Client: My target is a cyanovirin-N domain-containing protein from Mycosphaerellales: MAGNFHGSSRNVYLDGRSTLVAECADVNGHHHRTAIDLNDCLTNTNGSLHWARGGNFAASARHIQLFDNGNGLEAELGDGRGGWKHNRINLNERISNDNGRLVML

The starting binder is this nanobody: QVQLVESGGGLVQVGGSLRLSCVVSGSTFSTSSRGWYRQAPGKRREMVADITRRGLTLYAGSVKGRFTISRDNAKKTSYLQMNNVKPEDTGVYYCRLGPFSGYWGQGTQVTVSS

The two are predicted to dock like this:
Amino acid sequence: MAGNFHGSSRNVYLDGRSTLVAECADVNGHHHRTAIDLNDCLTNTNGSLHWARGGNFAASARHIQLFDNGNGLEAELGDGRGGWKHNRINLNERISNDNGRLVML
Amino acid sequence: QVQLVESGGGLVQVGGSLRLSCVVSGSTFSTSSRGWYRQAPGKRREMVADITRRGLTLYAGSVKGRFTISRDNAKKTSYLQMNNVKPEDTGVYYCRLGPFSGYWGQGTQVTVSS
């Protein structure tokens, strides 16, 4: 099941290291500025990025940026052994637009 | 088990002020974003204010400049300061923990008297 926030959103960017910001269309087609902190959504498990409520991924991440016009997030994640692993995730997997507001499914 | 408890609702005169509080217990992610929503009779529940983990605030257009959301992470509490209230602010106010479904308070009634 996919959240597909990007299909009804525009002007997608990161504010700071982890806050996803977008203008999302409501049920009437009007766009609203909304934000979701990806630290509420993602975790680092031994250098791998996973969806998890309150996972606080950015605490052990670097080079965090969006790619593919904001459809994706990429970062290097610490592996707990002094190494860093490159990760990409499709934010549309779980980030949804709920009537003009970003939520995680 | 996560519980959210609103307080501070009641009767307020047009142009007056009221402060709502929401305390979270039983959560390992109590520092996540916080929100306030409201529902008037016959209307859909609407977002009023949101504050992210980092403190970025977002407001519905109808309350911007009049309402202020804030948080005290040590007390696991979020606040909605309602100033210059209007009749259309009448409704049940719900607090929300994070951007997730299912983490809502039971609601507190705010009634603005003309």
């Amino acid at each position: 099941m996919a959240g597909n926030f990007h299909g009804s959103s525009r002007n997608v960017y990161l504010d700071g290291r982890s806050t996803l910001v977008a203008e999302c269309a409501d049920v009437n087609g009007h766009h609203h500025r909304t934000a979701i902190d990806l630290n509420d959504c993602l975790t680092n498990t031994n250098g791998s990025l996973h969806w998890a409520r309150g996972g606080n991924f950015a605490a052990s991440a670097r080079h965090i940026q969006l790619f593919d016009n904001g459809n994706g997030l990429e970062a290097e994640l610490g592996d707990g052994r002094g190494g860093w692993k490159h990760n990409r995730i499709n934010l549309n997997e779980r980030i949804s637009n709920d009537n003009g507001r970003l939520v995680m499914l | 088990q996560v519980q959210l408890v609103e307080s501070g609702g009641g009767l307020v005169q047009v142009g007056g002020s009221l402060r709502l509080s929401c305390v979270v217990s039983g959560s390992t992610f109590s520092t996540s974003s916080r929100g306030w929503y409201r529902q008037a009779p016959g209307k859909r529940r609407e977002m009023v204010a949101d504050i992210t983990r980092r403190g970025l605030t977002l407001y519905a257009g109808s309350v911007k400049g009049r309402f202020t959301i804030s948080r005290d992470n040590a007390k696991k509490t979020s606040y909605l300061q309602m100033n210059n209230v209007k009749p259309e602010d009448t409704g049940v106010y719900y607090c929300r923990l994070g951007p997730f479904s299912g983490y809502w308070g039971q609601g507190t009634q705010v009634t603005v008297s003309s």

How does it sit on the target?

Consultant: With each chain numbered sequentially, it centers on target Asp40, in a short helix. The binder's Ser32 and Ser33 in CDR1 hydrogen-bond to that aspartate, and its Arg53 in CDR2 forms a salt bridge with it. In CDR3, Pro99 rests against target Ile36 and Asp40 and makes a backbone hydrogen bond with target Met104, while Phe100 lies against target Asp40, Arg53 and Met104.

Elsewhere, binder Leu58 covers target Thr34 and Ala35, binder Arg54 pairs with target Asp15, and framework Tyr37 and Met47 meet target Arg101. All structures and binding effects here are computed, and none has been checked by experiment.

Client: Would a design with Ser32→Phe, Leu58→Ile and Pro99→Leu bind less well than this parent sequence?

Consultant: Yes, it is predicted to bind less well. It has no reliable pose, so its new contacts are unknown. Phenylalanine lacks the hydroxyl that meets target Asp40, and leucine lacks proline's backbone constraint, but no single change can be blamed.

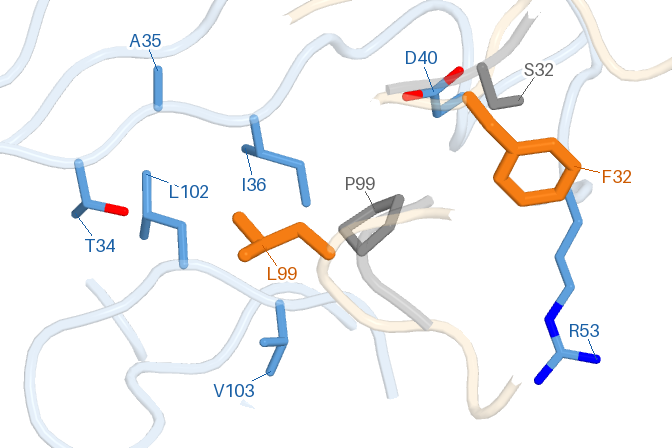
Pro99→Leu and Ser32→Phe are laid onto the parent's pose near target Ile36 and Asp40, with old side chains gray, new ones orange and target residues blue. The close-ups each come from a single predicted structure, whose polar contacts are dashed; the text goes by what most predictions agree on, which may be fewer bonds.

Client: Does Ser32→Gly give better affinity than the parent sequence has?

Consultant: No, predicted affinity is much poorer, and the binder cannot be placed with confidence. Glycine has no side chain to hydrogen-bond with target Asp40, a bond that may matter in this particular parent.

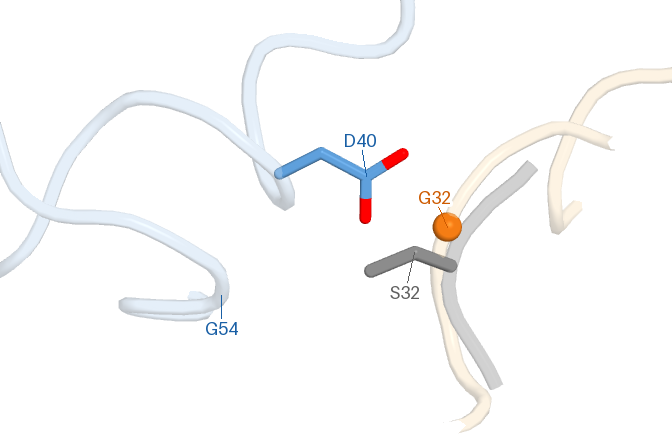
Ser32→Gly is shown beside target Asp40 and Gly54.

Client: What would you expect from Phe100→Asp?

Consultant: Expect much weaker binding, with no dependable pose. The change removes the ring lying against target Arg53 and Met104, and would put a negative charge near target Asp40, which probably repels it.

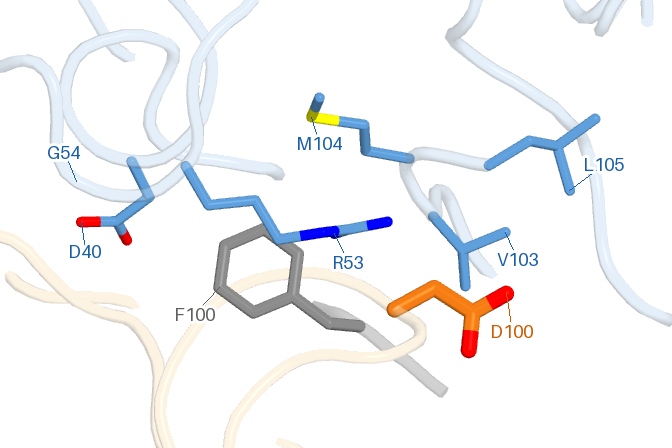
Phe100→Asp appears with target Asp40, Arg53 and Met104.

Client: Would Ser30→Pro, Leu58→Phe and Phe100→Trp together bind less well?

Consultant: No, this design is predicted to bind far better, and it becomes the parent sequence. Trp100 keeps the old ring's packing partners and adds a hydrogen bond to the backbone of target Asp40, which its indole NH makes possible. Phe58 extends leucine's coverage of the target strand to Arg33. Position 30 makes no lasting contact before or after. The added contacts plausibly help, though the three changes cannot be separated.

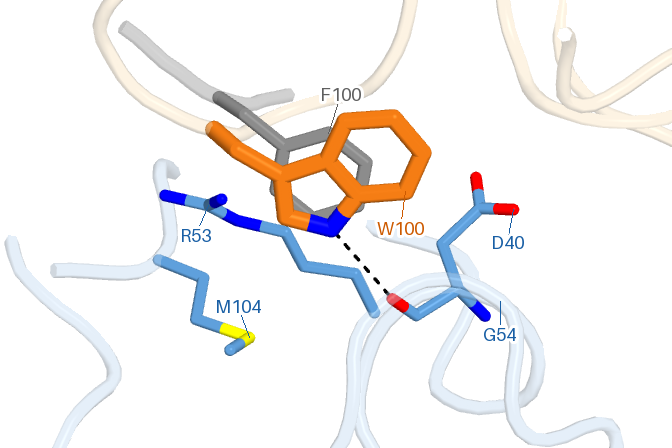
Phe100→Trp is drawn among target Asp40, Arg53 and Met104.

Client: Does Ser32→Thr with Arg53→Ile improve on the new parent's affinity?

Consultant: No, modeled affinity is much poorer. Thr32 only grazes target Asp40, where serine makes a hydrogen bond. Binder Ile53 still touches target Asp37 and Asp40, but gives up arginine's salt bridge and its hydrogen bond to the backbone of target Asn39. This acidic patch probably misses its polar partners.

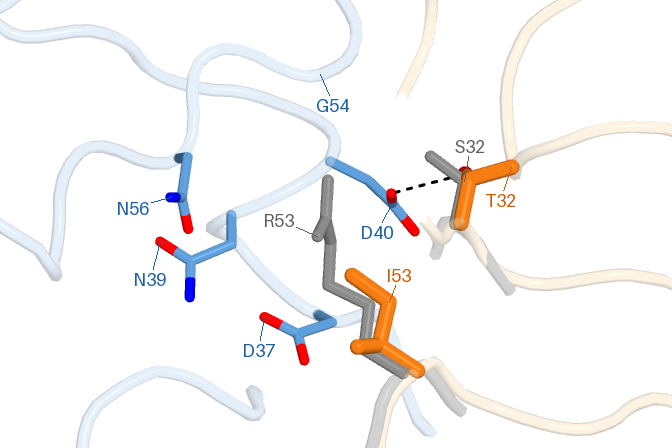
Arg53→Ile and Ser32→Thr are shown with target Asp37, Asn39 and Asp40.

Client: What should I expect from Ser33→Thr, Phe58→Leu and Trp100→Phe?

Consultant: Much weaker binding is likely. Thr33 loses both of serine's hydrogen bonds to target Asp40, perhaps because its extra methyl fits poorly. Leu58 and Phe100 keep their packing partners, but the indole's hydrogen bond disappears, as does one from binder Tyr103 to target Arg53. Packing alone seems unable to replace those bonds.

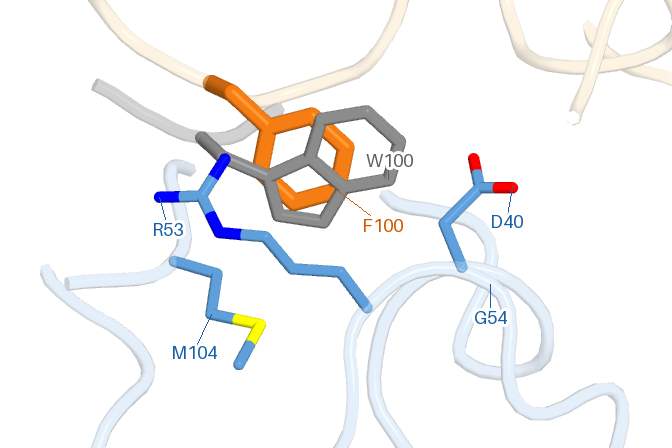
Trp100→Phe appears beside target Asp40, Arg53 and Met104.

Client: Would a design with Phe29→Asp and Ser101→Val bind less well?

Consultant: Yes, far less well in the prediction. In CDR3, Val101 turns serine's light touch into packing against target Val103 and Leu105, plus a backbone bond with target Met104. In CDR1, however, Asp29 abandons the ring's contact with target Arg53 and Gly54, and Ser32 loses its bond to target Asp40. The losses apparently outweigh the gains.

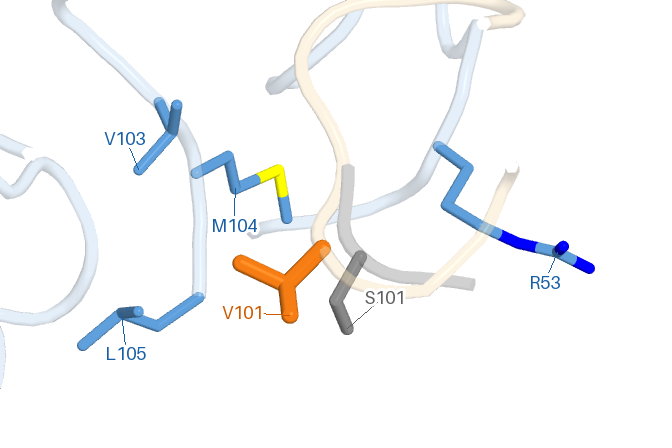
Ser101→Val is shown with target Val103, Met104 and Leu105.

Client: Do Ser32→Tyr and Ser33→Arg give better affinity?

Consultant: No, computed affinity is much poorer. Tyr32 leans on target Asp40 and Gly54, and binder Arg33 reaches the backbone of target Ala35 and Leu102, but the serines' hydrogen bonds to the aspartate are gone. The new arginine also sits against target Arg101, where the like charges probably add a penalty.

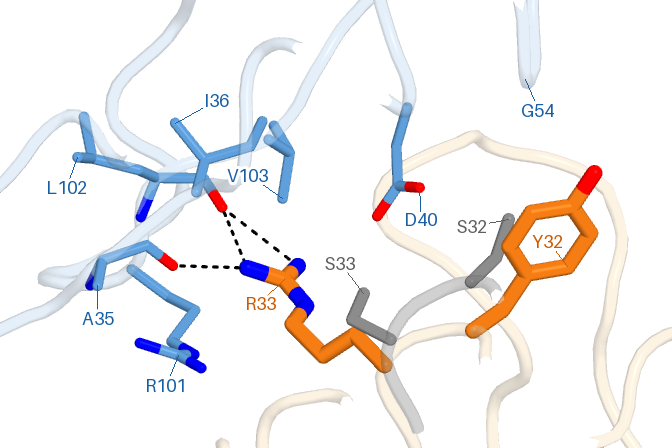
Ser33→Arg and Ser32→Tyr are drawn near target Ala35, Asp40 and Arg101.

Client: What would you expect from Trp100→Asp?

Consultant: Expect much weaker binding, with no trustworthy pose. Aspartate can neither spread across target Arg53 and Met104 nor donate the hydrogen bond to the backbone of target Asp40. That probably explains the drop, along with its charge.

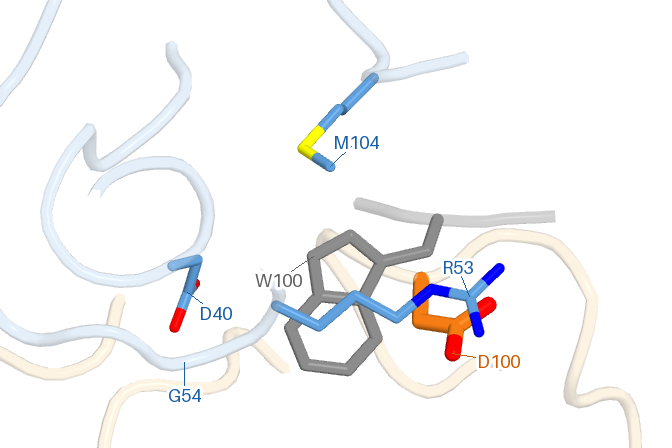
Trp100→Asp is laid onto the parent's pose near target Asp40, Arg53 and Met104.

Client: Would the Pro99→Arg design bind less well than the parent sequence?

Consultant: Yes, predicted binding is far weaker, and its placement is uncertain. Proline fits against target Ile36 and Asp40 and may hold CDR3 in shape for the backbone bond with target Met104. A long, flexible, charged side chain seems a poor substitute.

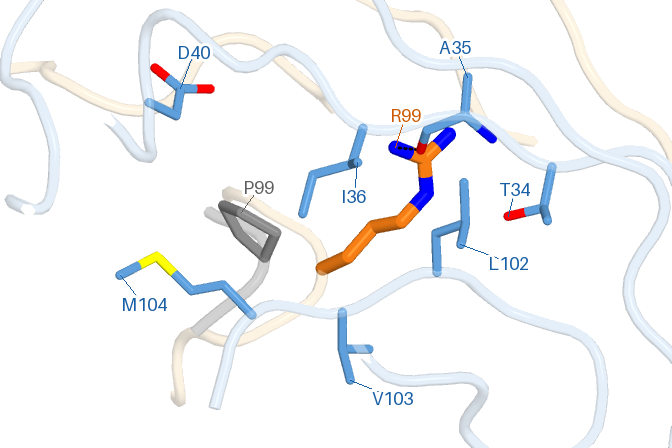
Pro99→Arg appears with target Ile36, Asp40 and Met104.

Client: Does combining Ser32→Asn, Phe58→Leu and Trp100→Pro improve affinity?

Consultant: No, expected affinity is much poorer, and no convincing pose emerges. Proline offers neither tryptophan's broad surface nor its hydrogen-bond donor. That is a plausible cause, but the changes facing target Asp40 and the strand around target Thr34 may contribute.

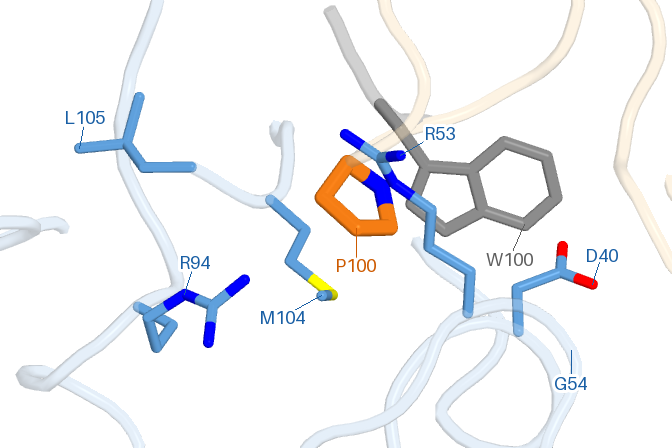
Trp100→Pro is overlaid on the parent's pose beside target Asp40, Arg53 and Met104.

Client: What is the expectation for Ser32→His with Pro99→Tyr?

Consultant: Expect much weaker binding, again without a reliable pose. Both changes put bulky rings where compact residues meet target Asp40, so crowding is a reasonable guess.

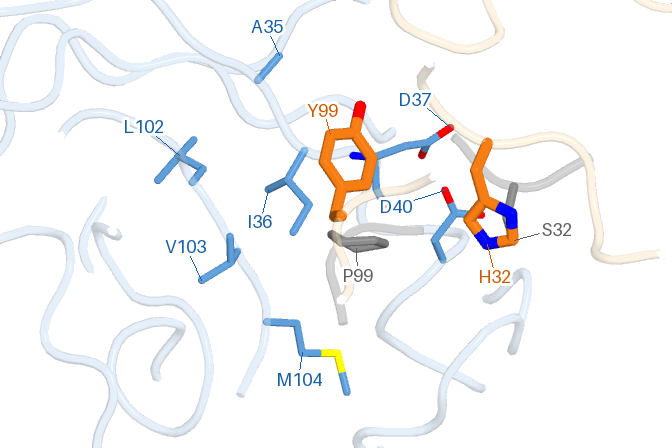
Pro99→Tyr and Ser32→His are shown near target Ile36, Asp40 and Met104.

Client: Would Thr52→Ile make it bind less well?

Consultant: No, it is predicted to bind better, and Ile52 joins the parent sequence. Threonine at this CDR2 position just brushes target Ala35, while isoleucine brushes both that residue and target Thr19. A more hydrophobic side chain may suit this strand surface, though such light contacts do not really explain the gain.

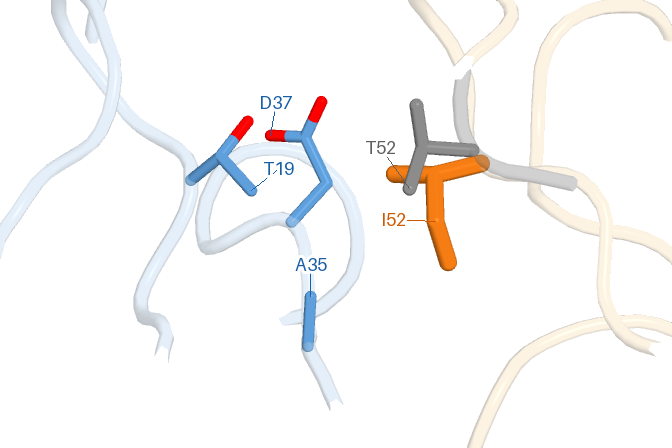
Thr52→Ile is drawn with target Thr19, Ala35 and Asp37.

Client: Do Ile52→Thr, Phe58→Ile and Trp100→Phe give better affinity than that parent has?

Consultant: No, predicted affinity is much poorer. Thr52 undoes the previous gain, and Ile58 here only skims target Arg33, where phenylalanine covers Arg33 through Ala35. Phe100 keeps its packing but lacks the bond to the backbone of target Asp40. The cost may be spread over all three.

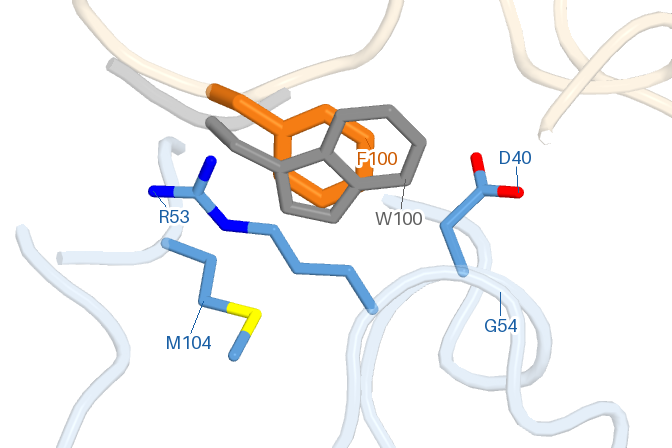
Trp100→Phe is shown against target Asp40, Arg53 and Met104.

Client: What would you expect from Ser32→Gly in the current parent sequence?

Consultant: Expect roughly unchanged binding, so the parent keeps Ser32. The bond from position 32 to target Asp40 goes, along with binder Ser33's backbone bond, but binder Thr31 now hydrogen-bonds to the aspartate. Binder Pro30 also settles against target Gly54, and binder Ser101 gains a backbone bond with target Met104. These contacts may compensate for a change that is very costly in the starting design.

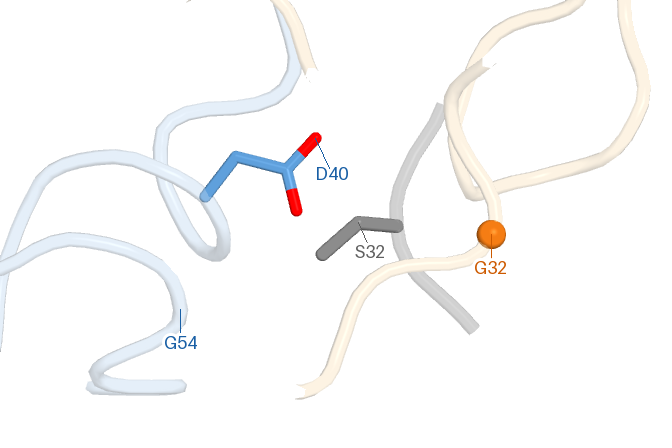
Ser32→Gly appears near target Asp40 and Gly54.

Client: Would a design with Ile52→Val, Leu56→Phe and Arg96→Lys bind less well?

Consultant: Yes, far less well by prediction. Phe56 in CDR2 presses against target Asp15, Thr19, Val21 and Ala35, where leucine makes only glancing contact. Val52 still touches lightly, and Lys96 in CDR3 avoids arginine's closeness to target Arg101. Yet binder Arg54 loses its bond to the backbone of target Asp15, and binder Arg53 and Phe58 lose some packing. The new ring may displace its neighbors, but it is not tried alone.

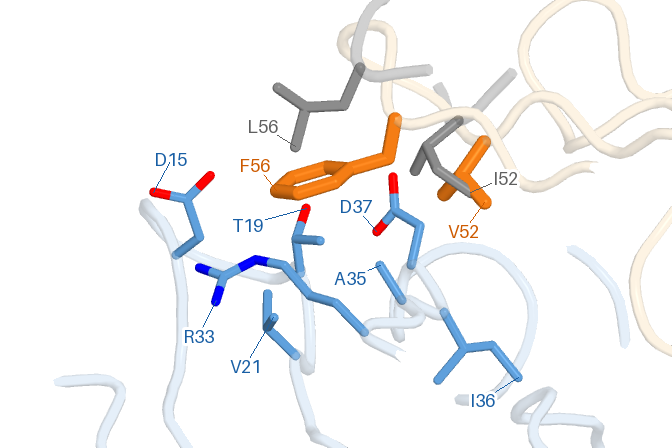
Leu56→Phe and Ile52→Val are drawn near target Asp15, Thr19, Val21 and Ala35.

Client: Is affinity better with Ser33→Lys, Phe58→Ile and Trp100→Asp?

Consultant: No, computed affinity is much poorer, and the pose is unresolved. Asp100 is already very damaging alone in earlier parents, so it could be enough. Lys33 also removes a small hydroxyl partner of target Asp40, and its positive charge does not rescue the design.

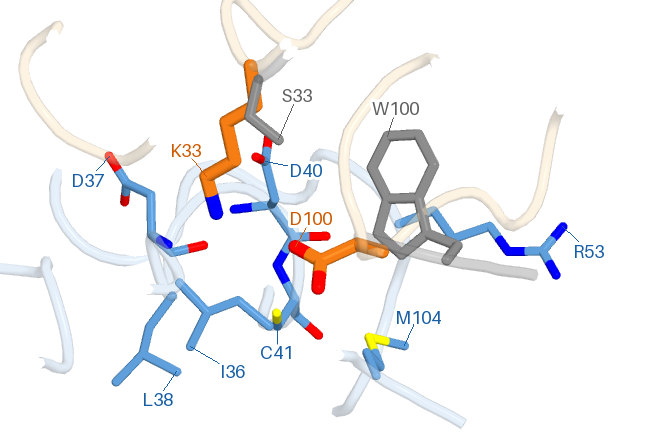
Trp100→Asp and Ser33→Lys are laid onto the parent's pose near target Asp37, Asp40 and Met104.

Client: What would you expect from Ile52→Phe with Phe58→Ile?

Consultant: Expect stronger binding, probably, and both changes enter the parent sequence. Phe52 lies against target Ala35 and Ile36, replacing isoleucine's faint contacts. Ile58 gives up target Arg33 but holds Thr34 and Ala35. Moving the aromatic bulk within CDR2 may fit this strand better, even though binder Arg53 loses packing against target Asp40 and binder Arg54 loses its bond to the backbone of target Asp15.

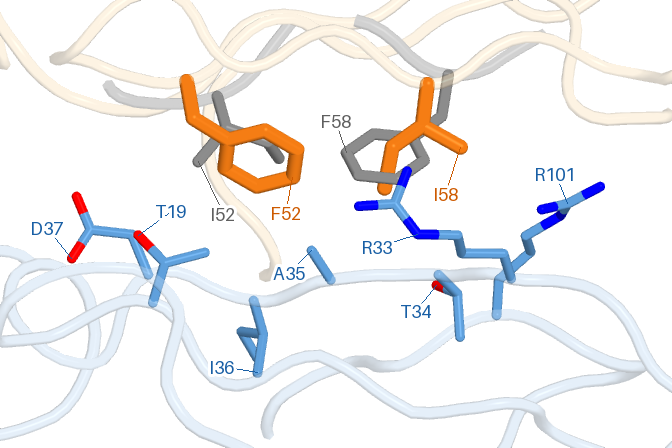
Phe58→Ile and Ile52→Phe are shown along target Arg33, Thr34, Ala35 and Ile36.

Client: Would the Trp100→Gln design bind less well than that parent?

Consultant: Yes, it is predicted to bind far less well. Gln100 touches target Ile36 and Met104 but loses tryptophan's contacts with target Asp40 and Arg53. The hydrogen bonds from binder Pro99 and Tyr103 also vanish, and a salt bridge gained between binder Arg54 and target Asp15 does not make up for it. The large ring seems to support the surrounding CDR3 contacts too.

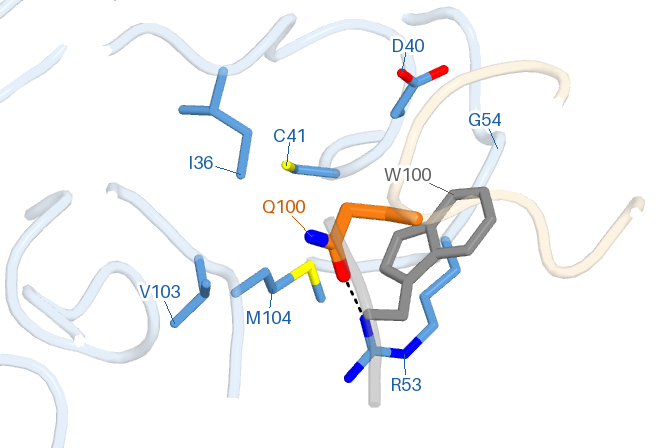
Trp100→Gln appears among target Ile36, Asp40, Arg53 and Met104.

Client: Which design comes out best overall?

Consultant: The one carrying Ser30→Pro, Thr52→Phe, Leu58→Ile and Phe100→Trp relative to the start. Its interface is confidently modeled, and it is predicted to bind far better than the starting design: QVQLVESGGGLVQVGGSLRLSCVVSGSTFPTSSRGWYRQAPGKRREMVADIFRRGLTIYAGSVKGRFTISRDNAKKTSYLQMNNVKPEDTGVYYCRLGPWSGYWGQGTQVTVSS

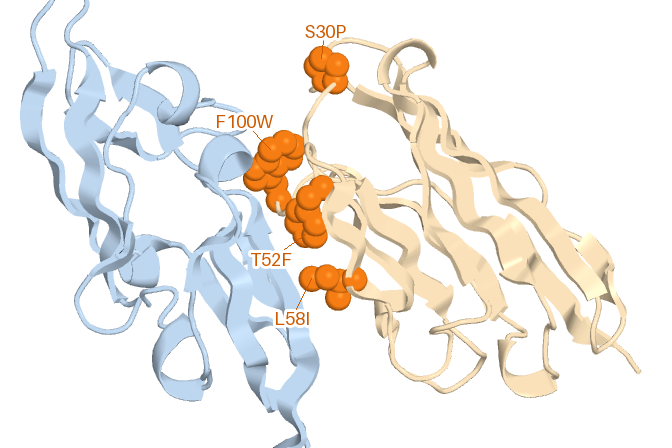
The final complex shows the target in pale blue and the binder in pale orange, with side chains that differ from the start as orange spheres.

Client: So what does this target want from a binder?

Consultant: The predictions favor small hydrogen-bonding residues around target Asp40, namely binder Ser32 and Ser33, although glycine is tolerated at 32 in one parent. In CDR3 they favor Pro99 against target Ile36 and a large aromatic at 100, preferably tryptophan, which covers target Arg53 and Met104 while bonding to the backbone of target Asp40. Binder Phe29 and Tyr103 add rings around target Arg53. Along the target strand from Thr34 to Ile36, they favor hydrophobic side chains, with Phe52 and Ile58 the best pairing tried.

They disfavor aspartate or glutamine at binder position 100 and arginine at 99. Designs with bulky residues at 32 or 33 also fare poorly, though always alongside other changes. Extra packing elsewhere is not predicted to rescue a design that gives up both serines' hydrogen bonds to target Asp40 or the aromatic ring at 100.